The starting design was an antibody Fv modelled against a bacterial FAS1 domain-containing protein, where it lay across a surface made largely of loops. All structures and binding outcomes described here came from computational prediction, and none was measured.

Target sequence: MTAADLVDTLKGEGPFTVFAPSDDAFAALPEGTVETLVKPENKDRLTAILLLHVLPGKVMAADVAGQVLDPGTAGGATVHIDGSNGVTVNAANVVTADIECTNGVIHVIDAVLLPSG

Starting design: VH: DVQLQESGPSLVKPSQTLSLTCSVTGDSITRHGWSWIRKFPGNRLEYMGYVFSRRFAIYNPSLKSRISITRDTSKNQYYLDLNSVTTEDTATYYCANNTLEYWGQGTLVTVSA VL: DIVLTQSPATLSVTPGNSVSLSCRASQSVGDYLHWYQQKSHESPRLLIKYASRRASGIPSRFRGRGRGTRFRLSINSVETEDFGMYFCQQSLEPNKTFGGGTKLEIK

In silico complex, binder last:
């Protein structure tokens, strides 16, 4: 499953929340990470990574202000959201919040969400 | 609190379709993804798949040609359809949320002539 | 599929003693490994999430550890209500898999 396939699958449905890494967030990945993940043998791992970036429902920055949550993602793993001082998702900071679209909201983050461990 | 309850037939004939319903109370089904799991005789658990939205579901590859998981938001229910069953599909079937934290009670389905 | 192998298949223990259950993954799952308890005629109950975090309401005598391919569930001072089946489960991939289980029974 590619990112484009996921977008097409979610069109016309929702609402959803998407954490979108910035270009700088991708540049911060260890060298060769993207090249390795796109190999066919890593399809399931790539899918798991993509699904970490999607939540059911529309979650605005105000909804998490002052809150600490562990919501389930589209892949069934959870992420850790801390709204105590700005908003973080796992180790990533939300750098642009509340980009509304027809079927949900996008938050730009400064690191790619990866399976912890 | 979120509660899940399986319902459907306890006996299905080989080659037919097994159809089960999970009724969800305590939250809207749009706020979670929803899974089906089964336990075979001998205590082996098998994850069957989940539905996340109307068009988004992921299935266990061993079942992919036979399985469909769907939902109806107006009834707050989601469903399992498993086609072309054999006696090897005899199991206790559970519904659960996508993080597998909340489970139904389970329903035993026997596939027999 | 990621195969999870649990050992031993059966573990007999006298209440009050401590035990440790093993789960081995066929490939690294990071810390995306969870533990469930299932007693007779009940649904599975989540005990430990993400290798080491106790789920809400789980007694502190249950402890998980591990990372990658090797995981253990420890139960200190086993109580009579602890007897039953224990399963590990990985969530690294959306196609989740379970281990074959360990039966904990009274000695």
């Amino acid at each position: 499953m590619t990112a484009a396939d996921l977008v097409d699958t979610l069109k016309g449905e929702g609402p959803f929340t998407v954490f979108a890494p910035s270009d700088d967030a991708f540049a911060a990945l260890p060298e060769g990470t993207v090249e390795t993940l796109v190999k066919p043998e890593n399809k399931d791992r790539l899918t798991a990574i993509l699904l970490l970036h999607v939540l059911p429902g529309k979650v605005m920055a105000a909804d998490v202000a002052g809150q600490v949550l562990d919501p389930g993602t589209a892949g069934g793993a959870t992420v850790h959201i801390d709204g105590s001082n700005g908003v973080t998702v796992n180790a990533a900071n939300v750098v642009t919040a509340d980009i509304e679209c027809t079927n949900g909201v996008i938050h730009v983050i400064d690191a790619v969400l990866l399976p912890s461990g | 609190d979120v509660q899940l309850q399986e319902s459907g037939p306890s006996l299905v004939k080989p080659s037919q379709t097994l159809s089960l319903t999970c009724s969800v109370t305590g939250d809207s089904i749009t706020r979670h993804g929803w899974s089906w799991i089964r336990k075979f005789p001998g205590n082996r658990l098998e994850y069957m798949g989940y539905v996340f939205s109307r068009r988004f579901a992921i299935y266990n590859p061993s079942l992919k040609s036979r399985i469909s998981i769907t939902r109806d938001t107006s009834k707050n229910q989601y469903y399992l359809d498993l086609n072309s069953v054999t006696t090897e599909d005899t199991a206790t079937y559970y519904c659960a949320n996508n993080t597998l934290e909340y489970w139904g009670q389970g329903t035993l389905v026997t596939v027999s002539a | 599929d990621i195969v999870l192998t649990q050992s031993p298949a059966t573990l007999s223990v006298t209440p009050g003693n401590s035990v440790s259950l093993s789960c081995r993954a066929s490939q690294s799952v990071g810390d995306y490994l969870h533990w469930y308890q299932q007693k007779s005629h009940e649904s599975p109950r989540l005990l430990i999430k993400y290798a080491s975090r106790r789920a809400s309401g789980i007694p502190s005598r249950f402890r998980g550890r591990g990372r990658g391919t090797r995981f253990r569930l420890s139960i200190n001072s086993v109580e009579t209500e602890d007897f039953g089946m224990y399963f590990c489960q990985q969530s690294l991939e959306p196609n989740k898999t379970f281990g074959g289980g360990t039966k904990l029974e009274i000695k």

Antibody residues are marked heavy or light and numbered sequentially along each chain; all others belong to the target. In CDR-H2, heavy Phe52 rested against target Phe16, Val54, Pro56 and Ala74, while heavy Ser53, Arg54 and Arg55 hydrogen-bonded to target Glu13. Heavy Asn98 and light Lys96 met the target loop at Gly76. Light Tyr50 bonded to target Thr78, and light Asp31, Tyr32 and Arg67 gathered around the target's C-terminal residues, Pro115 to Gly117.

The first variant, heavy p.Phe56Leu, was predicted to bind better than the start. The phenylalanine had leaned on target Leu51, whereas leucine settled against Thr9, suggesting that a smaller aliphatic group suited this spot. This became the running best.

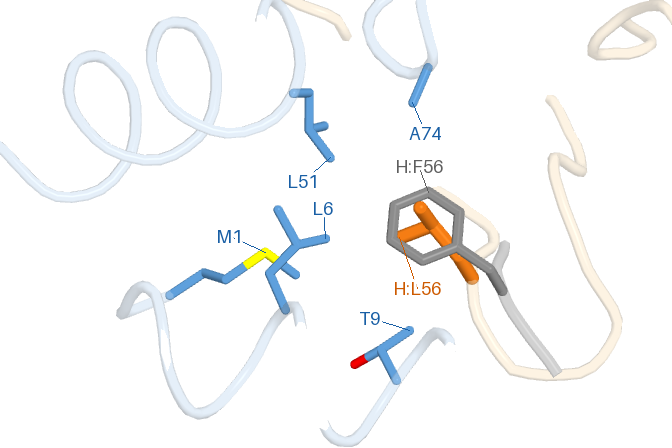
Heavy p.Phe56Leu is shown near target Thr9 and Leu51, with the old side chain gray, the new one orange and target residues blue. In every panel, a dashed line is a polar contact in that particular model; the text follows the consensus of the predictions, so the two can differ.

With heavy p.Arg55Asp/p.Asn98Thr, predicted binding was greatly reduced. Heavy Arg55 had hydrogen-bonded to target Asp8 and Glu13, and heavy Asn98 to the backbone of target Thr73; the variant could not be placed reliably. An aspartate near two acidic residues may have been repelled, although neither swap was tested alone.

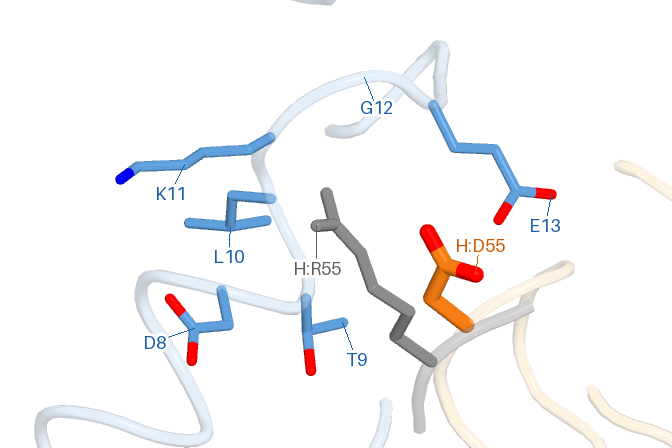
Heavy p.Arg55Asp is shown beside the target stretch from Asp8 to Glu13.

Heavy p.Asn98Trp/p.Thr99His was predicted to bind far worse. Both original residues had lain against target Gly76, and no dependable binding arrangement emerged with their replacements. Two rings were plausibly too bulky so close to the target backbone.

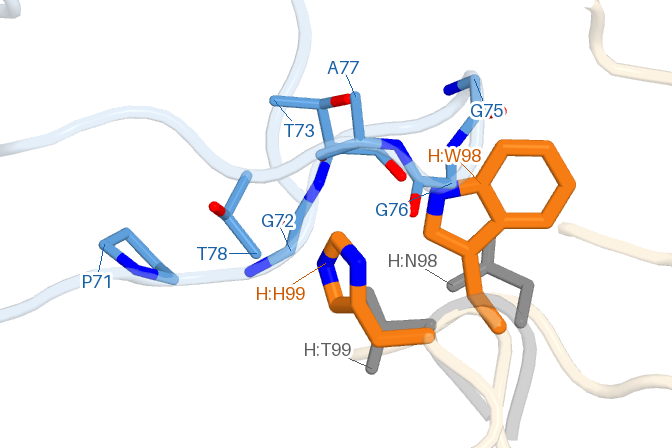
Heavy p.Asn98Trp/p.Thr99His is overlaid on the earlier pose near target Thr73 and Gly76.

Predicted binding was also sharply reduced by heavy p.Thr99Arg/light p.Tyr50Arg. The threonine had contacted target Gly76, and the tyrosine had hydrogen-bonded to Thr78. The new complex was too uncertain to interpret, but long, charged side chains may have fitted these small, neutral partners poorly.

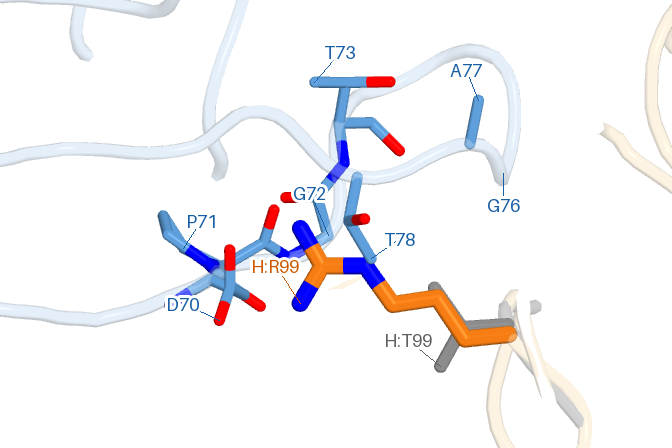
Heavy p.Thr99Arg is superimposed on the earlier pose near target Asp70, Gly76 and Thr78.

The variant heavy p.His32Phe/light p.Pro94His was predicted to bind worse. Heavy position 32 only grazed target Pro56 with either residue. Light position 94 shifted from target Ala48 to Thr47, and light Lys96 lost its packing against target Gly76, hinting that removing the proline disturbed CDR-L3.

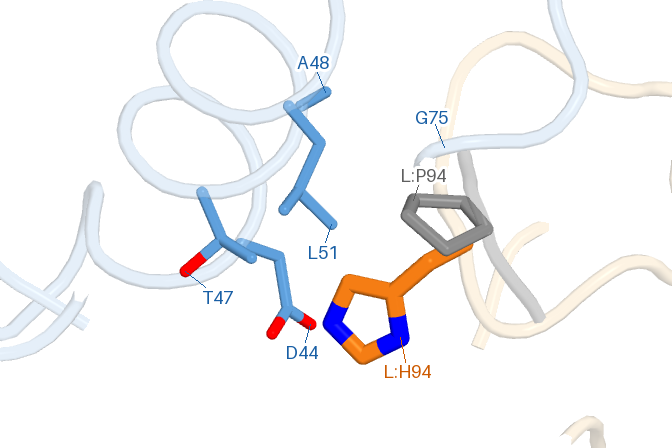
Light p.Pro94His is shown with target Thr47, Ala48 and Leu51.

For heavy p.Arg31Asn/p.Tyr50Phe, predicted binding was improved. Heavy Asn31 brushed target Pro56, as the arginine had, and also Gly57. Heavy Phe50 kept the ring against target Ala74 but gave up the hydroxyl's bond to its backbone, and heavy Asn98 lost its bond to target Thr73. These contacts did not explain the gain. Both swaps joined the running best.

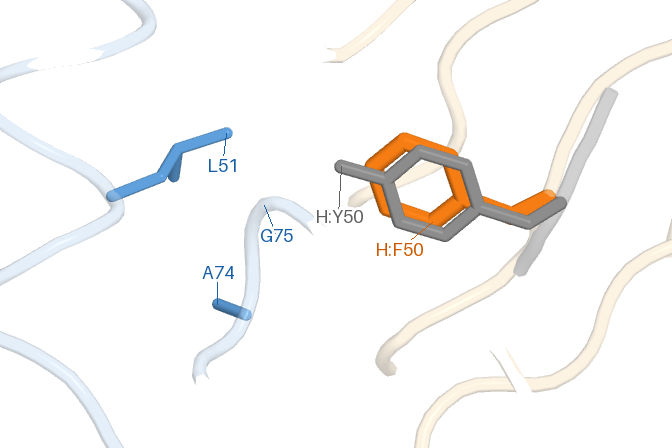
Heavy p.Tyr50Phe is shown beside target Leu51, Ala74 and Gly75.

On that background, heavy p.Arg55Ser/p.Ile58Val reduced predicted binding. Serine hydrogen-bonded to target Thr9 and Glu13 but could not replace the arginine's salt bridge to Glu13. Valine lost the isoleucine's faint contact with target Thr47 and Leu51. Either loss could have mattered.

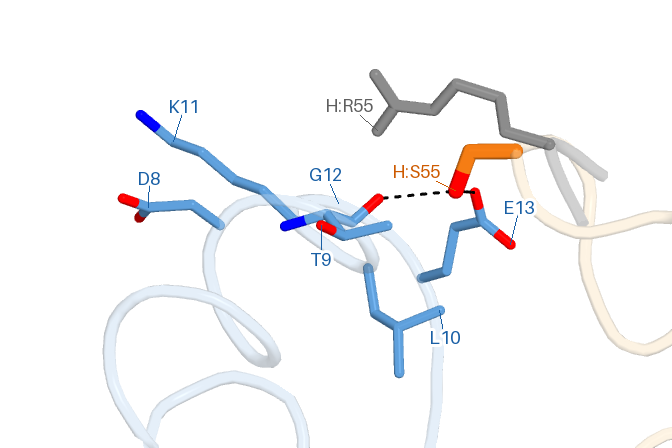
Heavy p.Arg55Ser is shown with target Thr9, Lys11 and Glu13.

The single swap heavy p.Phe52Tyr was predicted to bind far worse. The phenylalanine had nestled among target Leu10, Phe16, Val54, Leu55, Pro56 and Ala74, and the variant yielded no trustworthy placement. This nonpolar patch probably accommodated an added hydroxyl poorly.

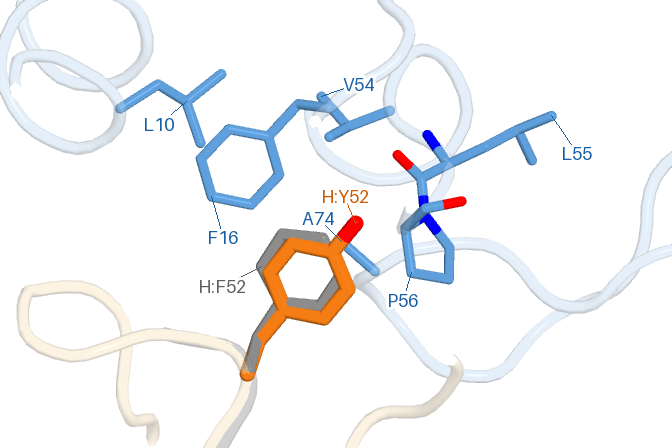
Heavy p.Phe52Tyr is shown among target Leu10, Phe16, Val54 and Pro56.

Light p.Leu92Val/p.Glu93Lys lowered predicted binding. Valine preserved the contact with target Pro115, and lysine lay against target Asp44, where glutamate had placed a like charge. Removing that apparent repulsion might have been expected to help, so the contacts left the result unexplained.

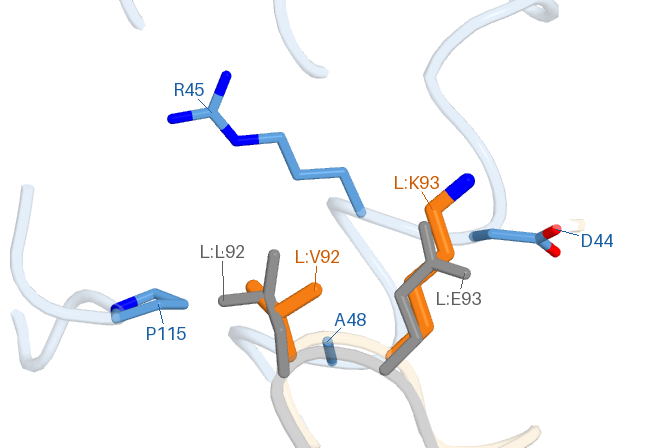
Light p.Leu92Val/p.Glu93Lys is shown near target Asp44, Arg45 and Pro115.

A large drop in predicted binding followed heavy p.Phe52Ala/light p.Ser91Tyr. Alanine removed the ring from the target's hydrophobic patch, while tyrosine added bulk where serine had just reached target Ala77. The antibody's position became uncertain, with the missing ring a likely but unisolated cause.

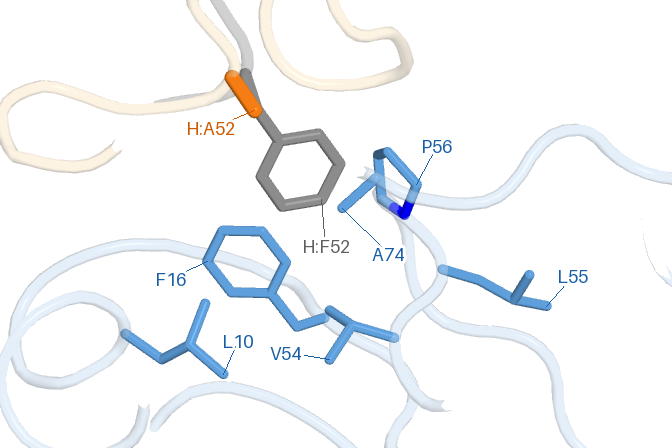
Heavy p.Phe52Ala is shown with target Phe16, Val54, Pro56 and Ala74.

Heavy p.Phe52Arg was likewise predicted to bind much worse. No reliable complex formed in the model once a charged, flexible chain replaced the ring beside target Phe16 and Val54. Size alone was apparently no substitute for a flat, nonpolar surface.

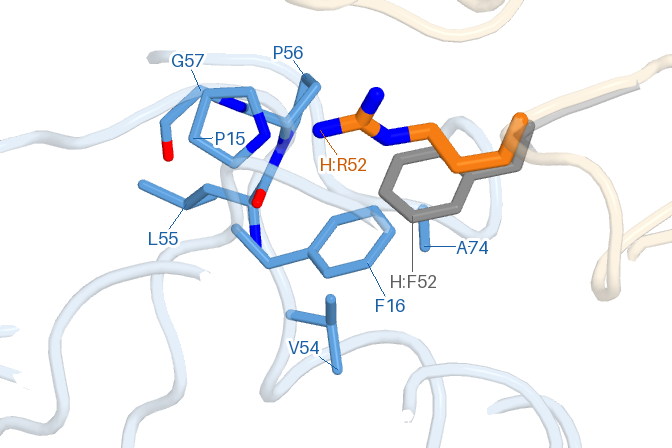
Heavy p.Phe52Arg is overlaid on the earlier pose near target Phe16, Val54 and Pro56.

The pair heavy p.Ser53Asn/light p.Ser28Trp was predicted to bind better. Heavy Ser53 had bonded to target Glu13 and touched Phe16; asparagine bonded to the backbones of both Thr9 and Glu13, as an amide is well equipped to do. Light Trp28 lay against target Gly117, whereas serine had only skimmed Arg45. Elsewhere, heavy Thr30 gained contact with target Pro15 and a backbone bond to Gly57, and heavy Arg55 reached target Gly12. The swaps' contributions could not be separated, and both entered the running best.

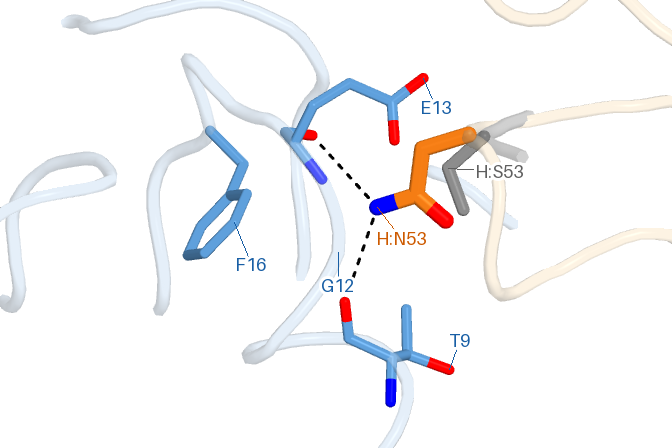
Heavy p.Ser53Asn is shown with target Thr9, Glu13 and Phe16.

Against this design, predicted binding was reduced by heavy p.His32Gly/p.Arg55Lys. Heavy position 32 remained at the fringe of target Pro56. Lysine still touched target Asp8 and Gly12 but lost the Asp8 salt bridge and the contacts with Thr9 and Lys11. Arginine's reach may have mattered beyond its charge, though glycine could also have loosened CDR-H1.

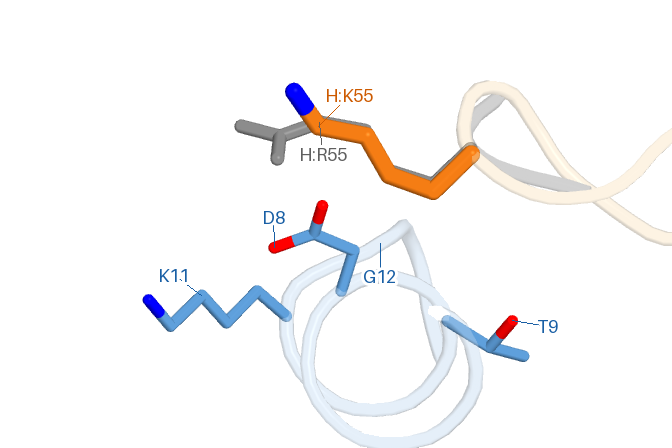
Heavy p.Arg55Lys is shown beside target Asp8, Thr9, Lys11 and Gly12.

Heavy p.Arg54Leu/light p.Tyr32Lys was predicted to bind far worse. Leucine forfeited the salt bridge and backbone bond to target Glu13. Lysine bonded to the backbone of target Pro115 but lost the tyrosine's bond to Ser116 and its spread over Ala77, Pro115 and Ser116. Light Arg67 and Leu92 also let go of the target's tail, so both chains lost contacts.

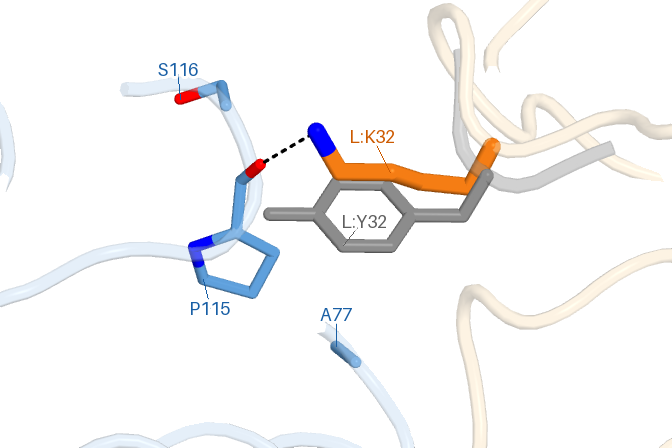
Light p.Tyr32Lys is shown with target Ala77, Pro115 and Ser116.

On its own, heavy p.Ile58Ser reduced predicted binding. Isoleucine had only grazed target Thr47 and Leu51, and serine made no consistent contact. Light Pro94 also came away from target Gly75, although heavy Thr99 gained contact with target Gly76. Together with the earlier valine, this suggested that isoleucine's bulk supported the neighbouring interface.

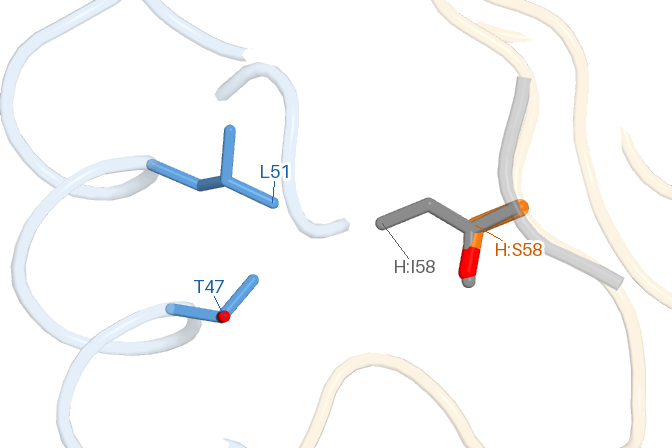
Heavy p.Ile58Ser is shown near target Thr47 and Leu51.

Predicted binding fell steeply with heavy p.Asn53His. Histidine kept the bond to the backbone of target Glu13 but not that to Thr9, and the contacts recently gained by heavy Thr30 and Arg55 disappeared. Asparagine's bridging of the two backbone sites therefore seemed to help seat the surrounding loops.

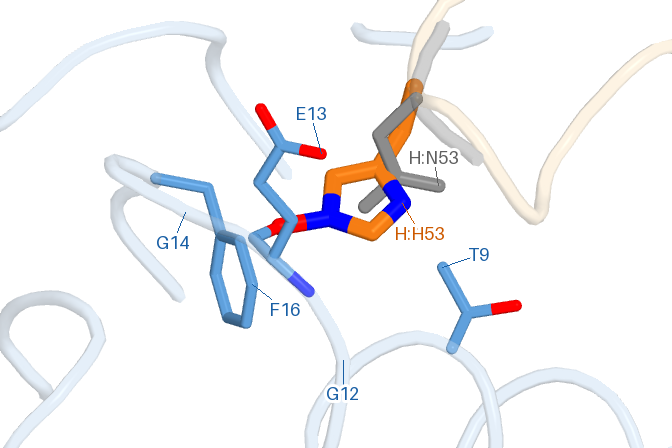
Heavy p.Asn53His is shown with target Thr9, Gly12 and Glu13.

The combination heavy p.Thr30Phe/p.Thr99Asn was predicted to bind much worse. Heavy Thr30 had engaged target Pro15 and Gly57, while heavy Thr99 had lightly touched target Gly72, Gly76 and Thr78. The variant had no credible docked position, so crowding by phenylalanine remained only a possibility.

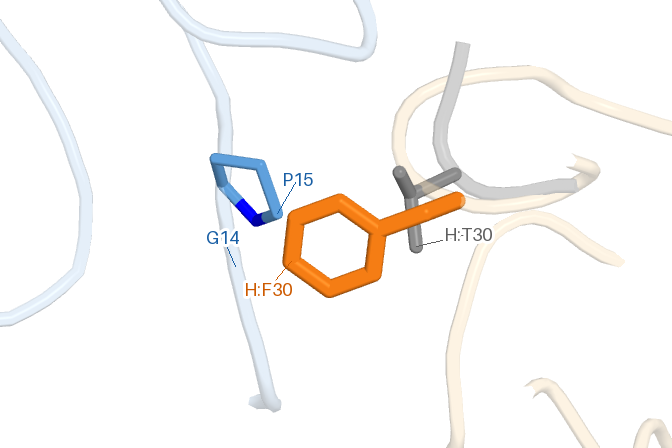
Heavy p.Thr30Phe is superimposed on the earlier pose beside target Gly14 and Pro15.

With heavy p.Phe52Tyr/light p.Glu93Asp, predicted binding was greatly reduced. Tyrosine found a hydrogen bond to the backbone of target Leu55 but stopped packing against Thr9, Phe16 and Leu55, and aspartate lost touch with target Asp44. Heavy Thr30 and Phe50 lost their contacts, while heavy Thr99 gained one with target Gly76. Given tyrosine's earlier result alone, the hydroxyl probably cost more in fit than its bond returned.

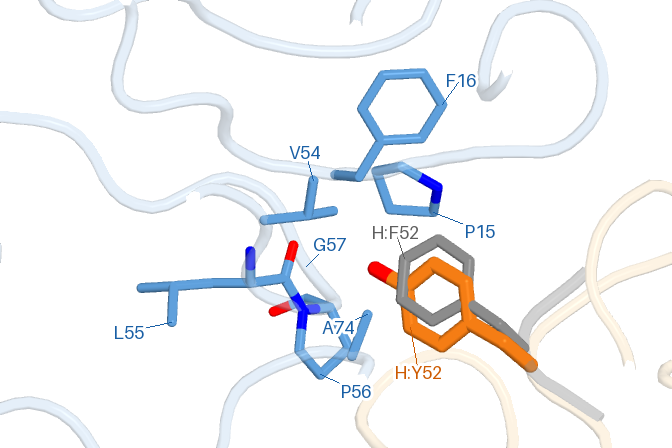
Heavy p.Phe52Tyr is shown among target Phe16, Leu55, Pro56 and Ala74.

The overall best design carried heavy p.Arg31Asn/p.Tyr50Phe/p.Ser53Asn/p.Phe56Leu and light p.Ser28Trp. It was predicted to bind far better than the start, with a confidently modelled interface.

Final design: VH: DVQLQESGPSLVKPSQTLSLTCSVTGDSITNHGWSWIRKFPGNRLEYMGFVFNRRLAIYNPSLKSRISITRDTSKNQYYLDLNSVTTEDTATYYCANNTLEYWGQGTLVTVSA VL: DIVLTQSPATLSVTPGNSVSLSCRASQWVGDYLHWYQQKSHESPRLLIKYASRRASGIPSRFRGRGRGTRFRLSINSVETEDFGMYFCQQSLEPNKTFGGGTKLEIK

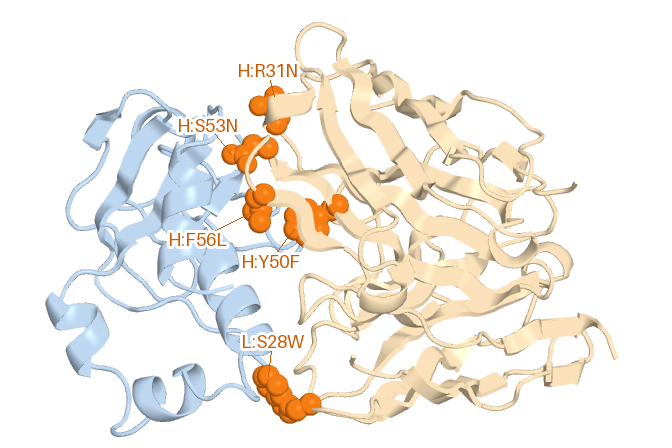
The final complex is shown with the target pale blue, the binder pale orange and the side chains that differ from the start as orange spheres.

The predictions favored an interface centred on CDR-H2: phenylalanine at heavy 52 for the target's Phe16, Val54 and Pro56 patch, asparagine at heavy 53 for the target backbone at Thr9 and Glu13, and leucine and isoleucine at heavy 56 and 58. Paired swaps gave less direct support for arginines at heavy 54 and 55 facing target Glu13 and Asp8, phenylalanine at heavy 50, and compact polar residues at heavy 30, 98 and 99. With the same caution, they favored aromatic rings at light 28 and 32 against the target's tail, light Tyr50 at target Thr78, and proline at light 94. They argued most clearly against polar or charged groups at heavy 52, histidine at heavy 53 and trimming heavy 58, and more tentatively against an acid at heavy 55 or bulk beside target Gly76.